Researcher: The target is the mitochondrial 10 kDa heat shock protein.

Target sequence: IKFLPLFDRVLVERFTAETVTKGGIMLPEKSQGKVLQATVVAVGPGSVTQKGEIHPVSVKVGEKVLLPEYGGTKVILDDKDYFLFRDADILGKYVE

Starting minibinder sequence: SDDANQRFFDILMQISEDVERARSAAQLRRSINRYIRENPEFADQARAERAEALEMYRAMYGQ

Predicted complex (target, then binder):
């Protein structure tokens, strides 16, 4: 990816959750909400404070994060789906 | 819509490159003003992005 998110935006790739019932009897609704786990693939420089300083984003490339059920902007880069979120809207990151 | 999101994302990509490459805040403003003229359906959004971009440029480069 050759995209630098603007300001405090974070580009993420959502995990694909797929549930397939053996025998094809029951499939999840495709209109359900988005998968909430994602990997950070790019981060912006942050936001400008009242003092004119840059406050960096709270996450780093490669970290796994928990997203809200709503929000974010879907974007397509190189035929692959990604999502832009503001850093403050990301609910948390998984630590290992 | 997805088409509108993708077109605005293309504008964000151009602004992001210009923040890194512009020689001055004035040049950055002119570049973003061109995007606004070329994409009037995003004018309000692009003006908001212009304001943030200029703040970020000044914070990054001391201008």
């Amino acid at each position: 990816i050759k995209f630098l998110p603007l300001f405090d935006r974070v580009l993420v790739e959502r995990f694909t959750a797929e549930t397939v019932t053996k025998g094809g009897i029951m499939l999840p609704e495709k209109s359900q909400g988005k998968v909430l786990q994602a990997t950070v693939v790019a981060v912006g420089p942050g936001s400008v404070t009242q003092k004119g300083e840059i406050h960096p984003v709270s996450v780093k490339v490669g970290e796994k994060v928990l997203l809200p059920e709503y929000g974010g902007t879907k974007v397509i880069l190189d035929d692959k789906d990604y999502f832009l979120f503001r850093d403050a809207d990301i609910l948390g990151k998984y630590v290992e | 819509s997805d088409d509108a999101n993708q077109r605005f994302f293309d504008i964000l990509m151009q602004i992001s490159e210009d923040v890194e490459r512009a020689r001055s805040a004035a040049q950055l403003r002119r570049s973003i003003n061109r995007y606004i003229r070329e994409n009037p359906e995003f004018a309000d959004q692009a003006r908001a992005e212009r304001a943030e971009a200029l703040e970020m440029y000044r914070a990054m480069y001391g201008q």

Modeller: Every structure and outcome here is computed, with no experimental confirmation.

Researcher: Any binding penalty from p.Met56Phe in the binder?

Modeller: None; the prediction is a bonus, and this mutant becomes the reference, the design to beat. On helix 3, Met56 lies against the target's Phe7, Pro45, Ser47, Val48 and Ile54. Phenylalanine keeps all but Ser47, and its rigid ring may fit this largely hydrophobic patch well.

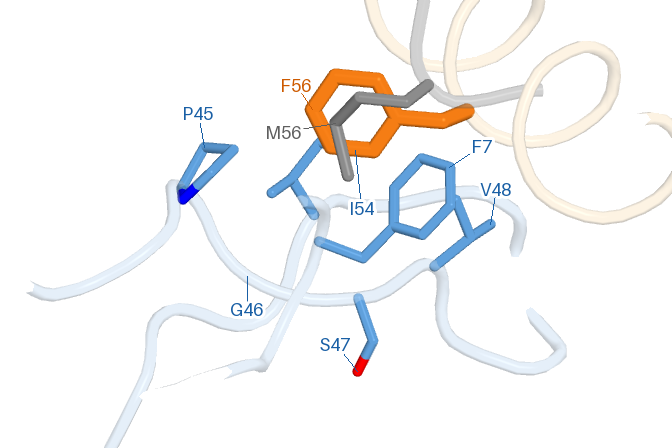
Binder p.Met56Phe is shown with the old side chain gray, the new one orange, and target Phe7, Pro45, Val48 and Ile54 blue. Dashes in these pictures mark polar contacts in a single prediction; a bond that most other predictions lack is treated as absent in the text.

Researcher: Statement: p.Glu49Asp would impair recognition of the target. True?

Modeller: True, predicted recognition is severely impaired, so Glu49 stays. Either acid at this helix 3 position forms a salt bridge with target Arg9, and binder Leu12 even gains contact with that arginine. The shorter aspartate may strain the pairing, but the contacts don't explain so large a loss.

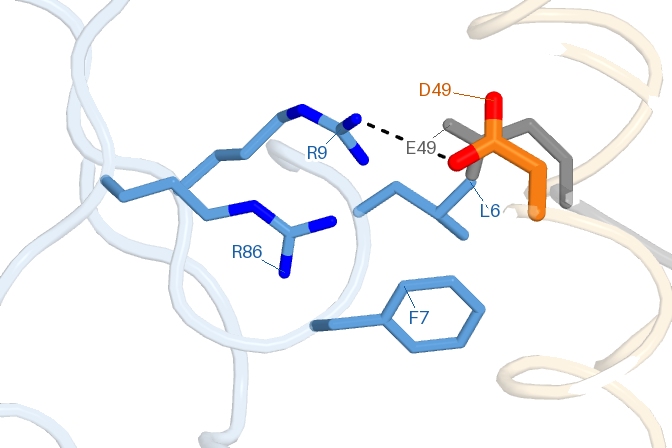
Binder p.Glu49Asp is shown with target Leu6, Phe7, Arg9 and Arg86.

Researcher: Does the p.Asn5Asp mutant hold on to the target more tightly?

Modeller: Seemingly not; its modelled grip stays similar, and the reference stands. On helix 1, Asn5 rests against target Thr73 and hydrogen-bonds to the backbone of target Lys74. Aspartate keeps only the Thr73 contact, suggesting that this hydrogen bond contributes little.

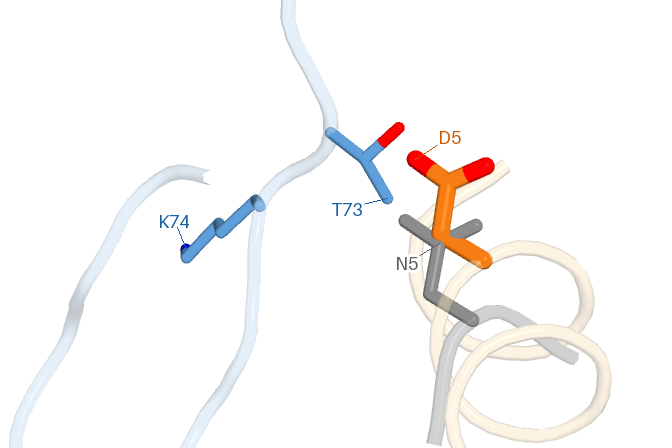
Binder p.Asn5Asp is shown with target Thr73 and Lys74.

Researcher: Is binding enhanced by p.Met13Lys?

Modeller: Yes, enhanced in the prediction, and Lys13 enters the reference. Both side chains reach from helix 1 to target Phe3. Lysine's hydrocarbon stem can cover an aromatic ring while its charged tip stays in water, though the unchanged contact leaves the gain unexplained.

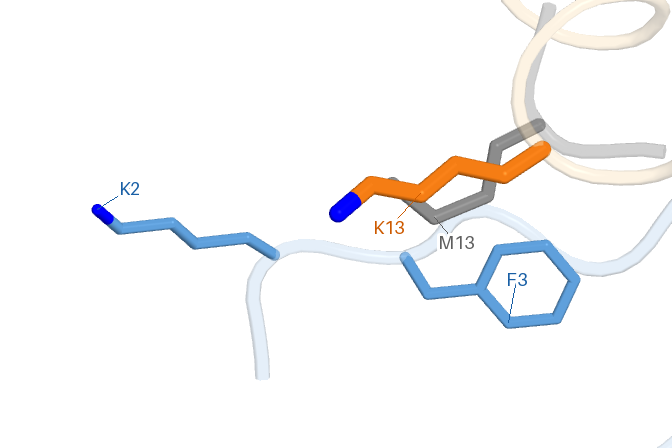
Binder p.Met13Lys is shown with target Lys2 and Phe3.

Researcher: So if I introduce p.Asn5Asp + p.Val19Phe + p.Phe56Met, does binding go down?

Modeller: No, predicted binding goes up, and all three carry forward. Asp5 still meets target Thr73. Val19 only grazes target Leu6, and Phe19 has no consistent partner. Met56 regains target Ser47, while binder Ala59 and Met60 pick up target Ile54 and binder Asp2 loses its salt bridge to target Lys74. Helix 3 may sit more snugly, but no single substitution can take the credit.

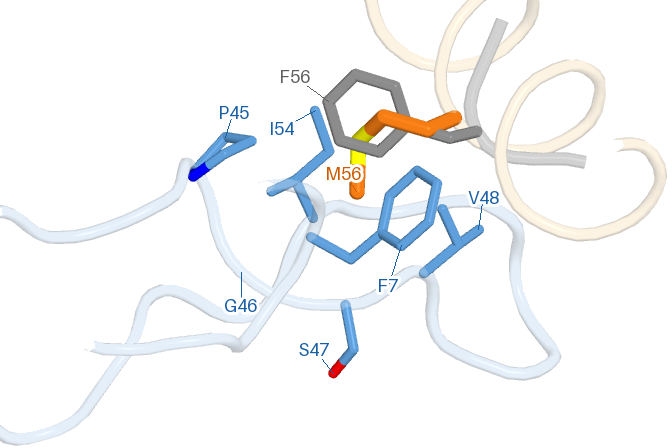
Binder p.Phe56Met is shown with target Phe7, Pro45, Ser47, Val48 and Ile54.

Researcher: Any binding penalty from p.Glu49Arg + p.Glu55Tyr?

Modeller: Yes, a large predicted penalty, so neither is kept. In the reference, Glu49 pairs with target Arg9 and Glu55 leans on target Val48. The mutant cannot be placed reliably, leaving its contacts unknown. Arginine facing arginine could repel, although the bulky tyrosine may also contribute.

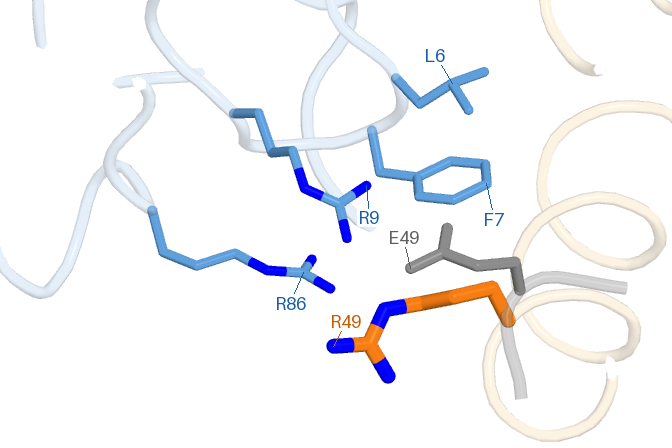
Binder p.Glu49Arg is overlaid on the reference pose, with target Phe7, Arg9 and Arg86.

Researcher: Statement: p.Asp5Tyr + p.Ile15Leu + p.Glu55His would impair recognition. True?

Modeller: True, recognition is expected to suffer greatly, and the reference is unchanged. The original residues touch the target's Thr73, Leu6 and Val48, respectively. With substitutions on both contacting helices and no dependable arrangement for the mutant, the cause cannot be located.

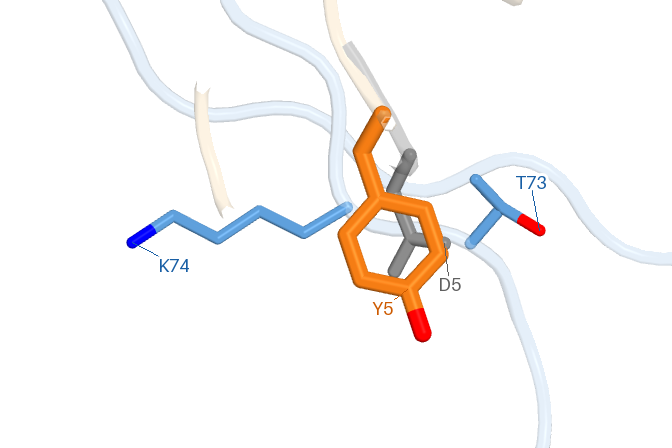
Binder p.Asp5Tyr is shown with target Thr73 and Lys74.

Researcher: Does the p.Asp10Tyr + p.Lys13Met mutant hold on more tightly?

Modeller: Seemingly yes, by the prediction, and it becomes the reference. On helix 1, Asp10 has no lasting contact, whereas Tyr10 just brushes target Ile76. The restored Met13 keeps target Phe3 and adds target Leu77. Extra hydrophobic coverage may help, but lysine beats methionine in the earlier background, so the gain belongs to the pair in this setting.

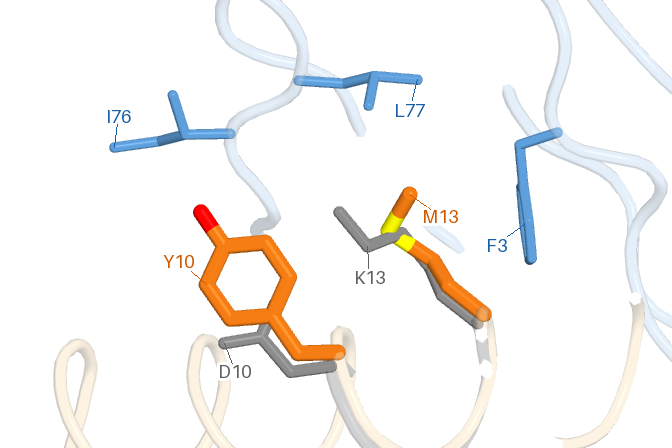
Binder p.Asp10Tyr + p.Lys13Met is shown with target Phe3, Ile76 and Leu77.

Researcher: Is binding enhanced by p.Glu49Leu + p.Glu52Met?

Modeller: No, computed binding is greatly diminished, and both glutamates stay. Glu49 forms a salt bridge with target Arg9, while Glu52, a helical turn along, pairs with target Arg86 and lies against target Phe7. The mutant's placement is uncertain, but neutral side chains cannot form either bridge, which plausibly accounts for the loss.

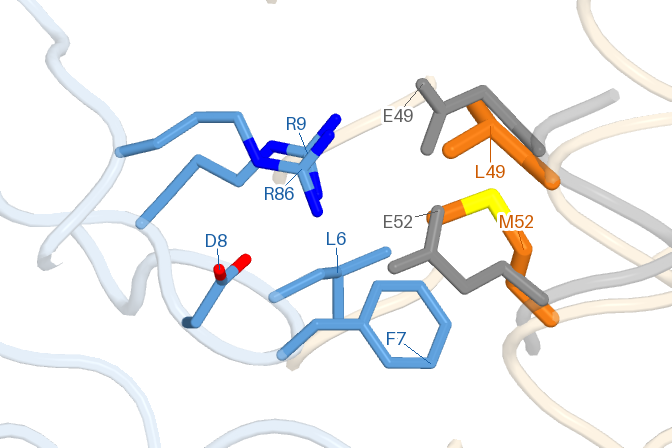
Binder p.Glu49Leu + p.Glu52Met is shown with target Phe7, Asp8, Arg9 and Arg86.

Researcher: So if I introduce p.Ser16Val, does binding go down?

Modeller: Yes, predicted binding drops sharply, so Ser16 remains. From helix 1, serine hydrogen-bonds to the backbone of target Leu4 and nestles against target Phe3 and Leu6. Valine, branched and lacking a hydroxyl, keeps only Leu6. Binder Gln6, Leu12 and Glu20 also lose their packing against target Ile76, Leu6 and Leu4, respectively, suggesting a disturbance along the helix.

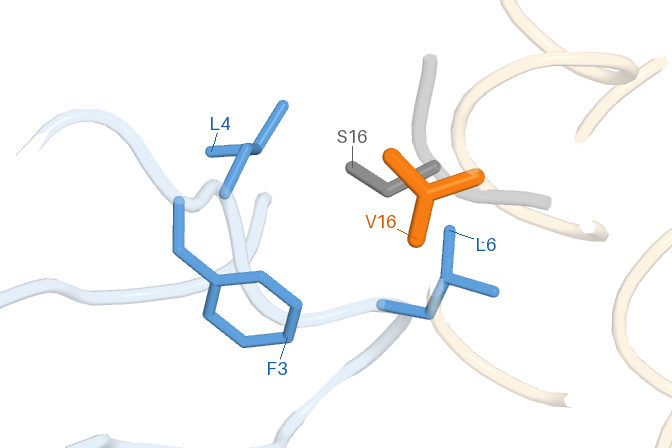
Binder p.Ser16Val is shown with target Phe3, Leu4 and Leu6.

Researcher: Any binding penalty from p.Gln6Ala?

Modeller: Yes, a heavy one in the prediction, and Gln6 is retained. Early in helix 1, glutamine lies against target Ile76 and hydrogen-bonds to its backbone. Alanine makes no persistent contact, and binder Leu12 loses target Leu6 too. Glutamine's reach and amide probably fasten the helix to this target strand.

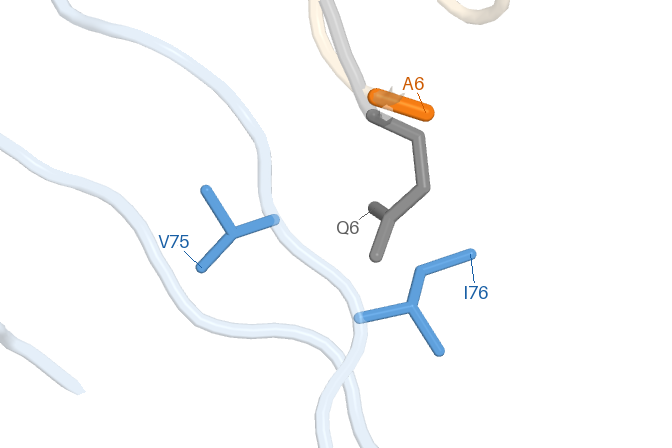
Binder p.Gln6Ala is shown with target Val75 and Ile76.

Researcher: Statement: p.Leu12Ser would impair recognition. True?

Modeller: True, modelled recognition is badly impaired, and the reference keeps Leu12. This leucine, midway along helix 1, sits against target Leu6 and Arg9. The mutant has no trustworthy bound arrangement, but a small polar serine would presumably leave that surface poorly covered.

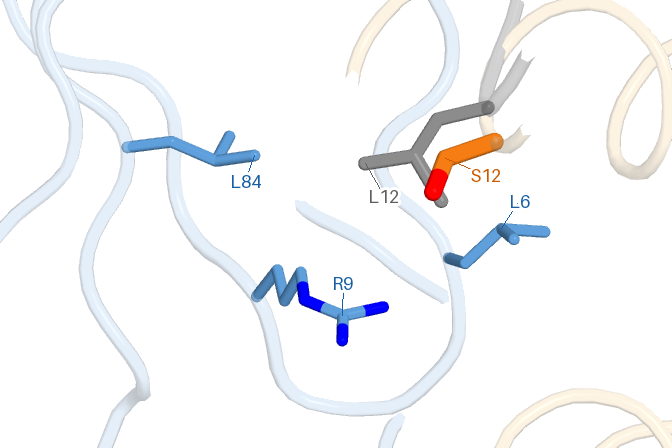
Binder p.Leu12Ser is shown with target Leu6, Arg9 and Leu84.

Researcher: Does the p.Gln6Trp + p.Glu52Arg mutant hold on more tightly?

Modeller: Seemingly not; its predicted grip loosens drastically, and it is set aside. It replaces both the amide that bonds to the target's Ile76 backbone and the acid that pairs with target Arg86. Where the larger side chains would settle is unclear, and this mutant alone cannot apportion the loss.

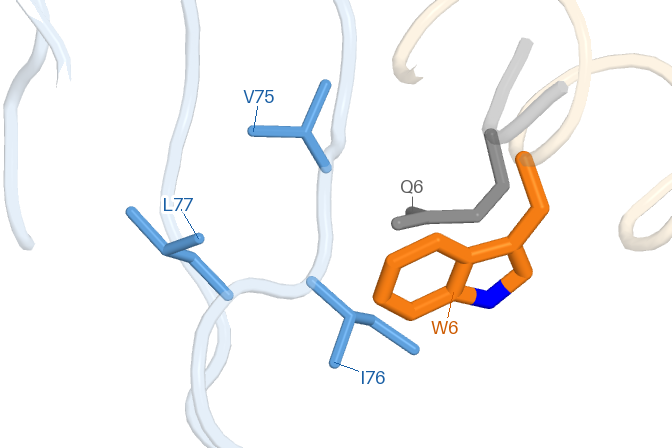
Binder p.Gln6Trp is overlaid on the reference pose, with target Val75, Ile76 and Leu77.

Researcher: Is binding enhanced by p.Glu52Arg alone?

Modeller: No, predicted binding is diminished, so Glu52 stays. Arginine keeps the contact with target Phe7 and removes the like-charge encounter with target Asp8, but forfeits the bridge to target Arg86 and brings positive charge near target Arg9. The arginines seem to matter more than the aspartate. This loss is milder than the previous one, suggesting that Trp6 does additional harm there.

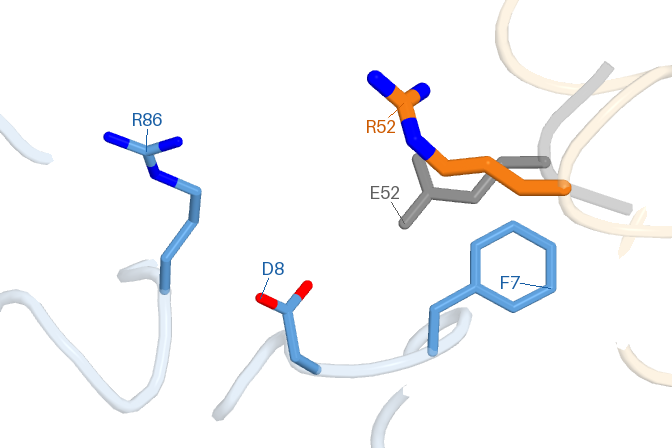
Binder p.Glu52Arg is shown with target Phe7, Asp8 and Arg86.

Researcher: So if I introduce p.Gln6Trp + p.Glu52Phe + p.Met56Tyr, does binding go down?

Modeller: Yes, computed binding drops steeply, and none is adopted. In the reference, Gln6 bonds to target Ile76, Glu52 pairs with target Arg86, and Met56 occupies the patch around target Phe7 and Ile54. No reliable complex emerges for the mutant. Lost polar bonds and crowding by the aromatic rings are both possible causes.

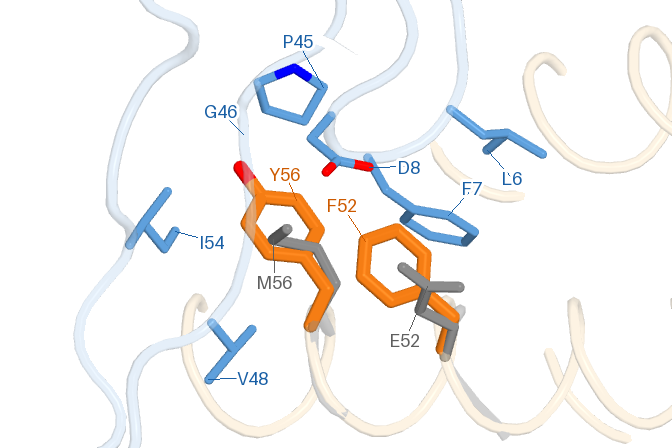
Binder p.Glu52Phe + p.Met56Tyr is overlaid on the reference pose, with target Phe7, Asp8, Val48 and Ile54.

Researcher: Any binding penalty from p.Ala59Lys?

Modeller: Yes, a penalty is predicted, and Ala59 remains. Late in helix 3, alanine fits against target Val48 and Ile54. Lysine keeps Ile54 and reaches target Gly52, hydrogen-bonding to its backbone, but gives up Val48. Binder Met56 also loses target Pro45, and binder Leu12 loses target Leu6. The new bond apparently fails to repay the disrupted packing.

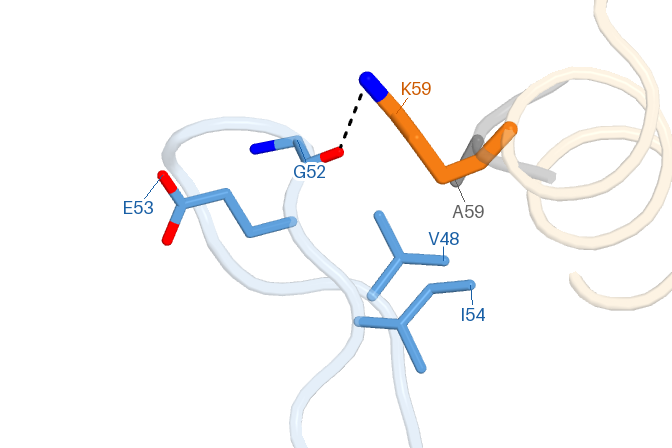
Binder p.Ala59Lys is shown with target Val48, Gly52 and Ile54.

Researcher: Statement: p.Asp18Ser + p.Ser31Asp + p.Ala46Leu would impair recognition. True?

Modeller: Not true; predicted recognition stays about steady, and the reference stands. These positions lie on helices 1, 2 and 3, respectively. None engages the target consistently before or after substitution, which probably explains the tolerance.

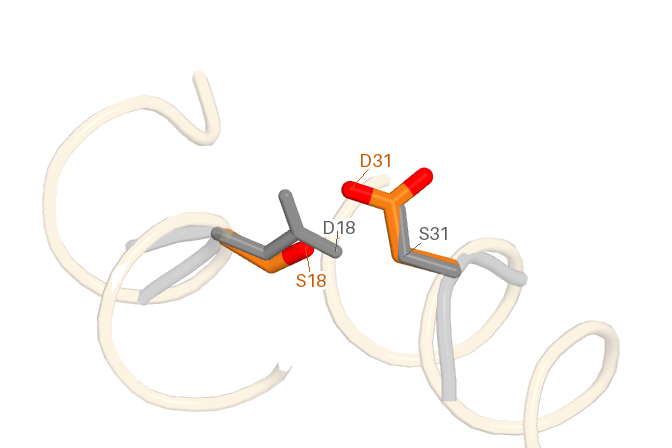
Binder p.Asp18Ser + p.Ser31Asp is shown, with no target residue near enough to draw.

Researcher: Does the p.Ser16Ala + p.Glu55Arg mutant hold on more tightly?

Modeller: Seemingly not; its modelled grip loosens, so neither carries forward. Ala16 keeps target Leu6 but loses target Phe3 and the backbone bond to target Leu4, which also parts from binder Glu20. Arg55 only skims target Val48, where glutamate rests against it. The missing hydroxyl is a suspect, as with Val16, though the substitution at 55 may share the blame.

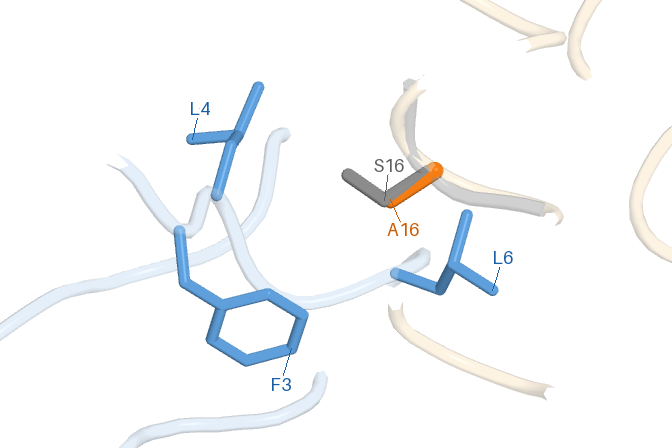
Binder p.Ser16Ala is shown with target Phe3, Leu4 and Leu6.

Researcher: Is binding enhanced by p.Ala53Tyr + p.Ala59Ile?

Modeller: No, it is expected to be much diminished, and both alanines stay. On helix 3, Ala53 meets target Phe7, and Ala59 meets target Val48 and Ile54. The mutant's position is unresolved, but bulk at either site could hold the helix away from the target.

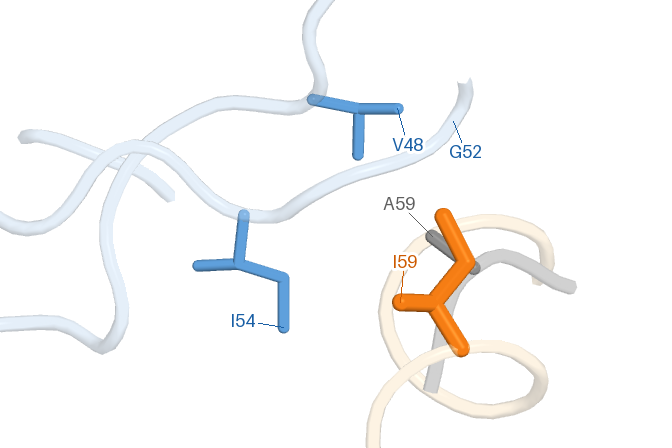
Binder p.Ala59Ile is shown with target Val48, Gly52 and Ile54.

Researcher: Which design is best overall?

Modeller: The reference reached with p.Asp10Tyr + p.Lys13Met. Its predicted binding is far better than the starting design's, and its interface is modelled with confidence. With positions 13 and 56 back to methionine, the net change is p.Asn5Asp + p.Asp10Tyr + p.Val19Phe. Among these, only Asp5 contacts the target appreciably, so their direct contacts explain little of the improvement.

Final sequence: SDDADQRFFYILMQISEDFERARSAAQLRRSINRYIRENPEFADQARAERAEALEMYRAMYGQ

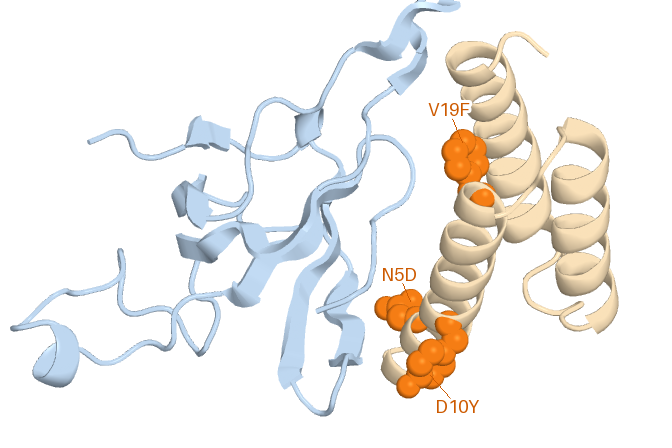
The whole final complex shows the target in pale blue, the binder in pale orange, and side chains that differ from the start as orange spheres.

Researcher: What does this target want from a binder?

Modeller: The predictions favor hydrophobic packing from helices 1 and 3, secured by specific polar bonds. On helix 1, they favor Gln6 and Ser16 for hydrogen bonds to the target backbone at Ile76 and Leu4, and a hydrophobic Leu12 against target Leu6 and Arg9. Position 13 accepts a long, flexible methionine or lysine over target Phe3. Binder Phe9 covers target Phe3, Val75, Leu77 and Leu84, though no mutant tests it.

On helix 3, they favor glutamates at 49 and 52, facing target Arg9 and Arg86, and methionine or phenylalanine at 56 in the patch around target Phe7, Val48 and Ile54. Small alanines appear to suit 59 and perhaps 53, which is never changed alone.

The predictions argue against shortening Glu49, neutralizing or reversing the acidic pair, removing the side chains at 6 and 16 that bond to the target backbone, making position 12 small and polar, or adding bulk where those alanines lie close to the target.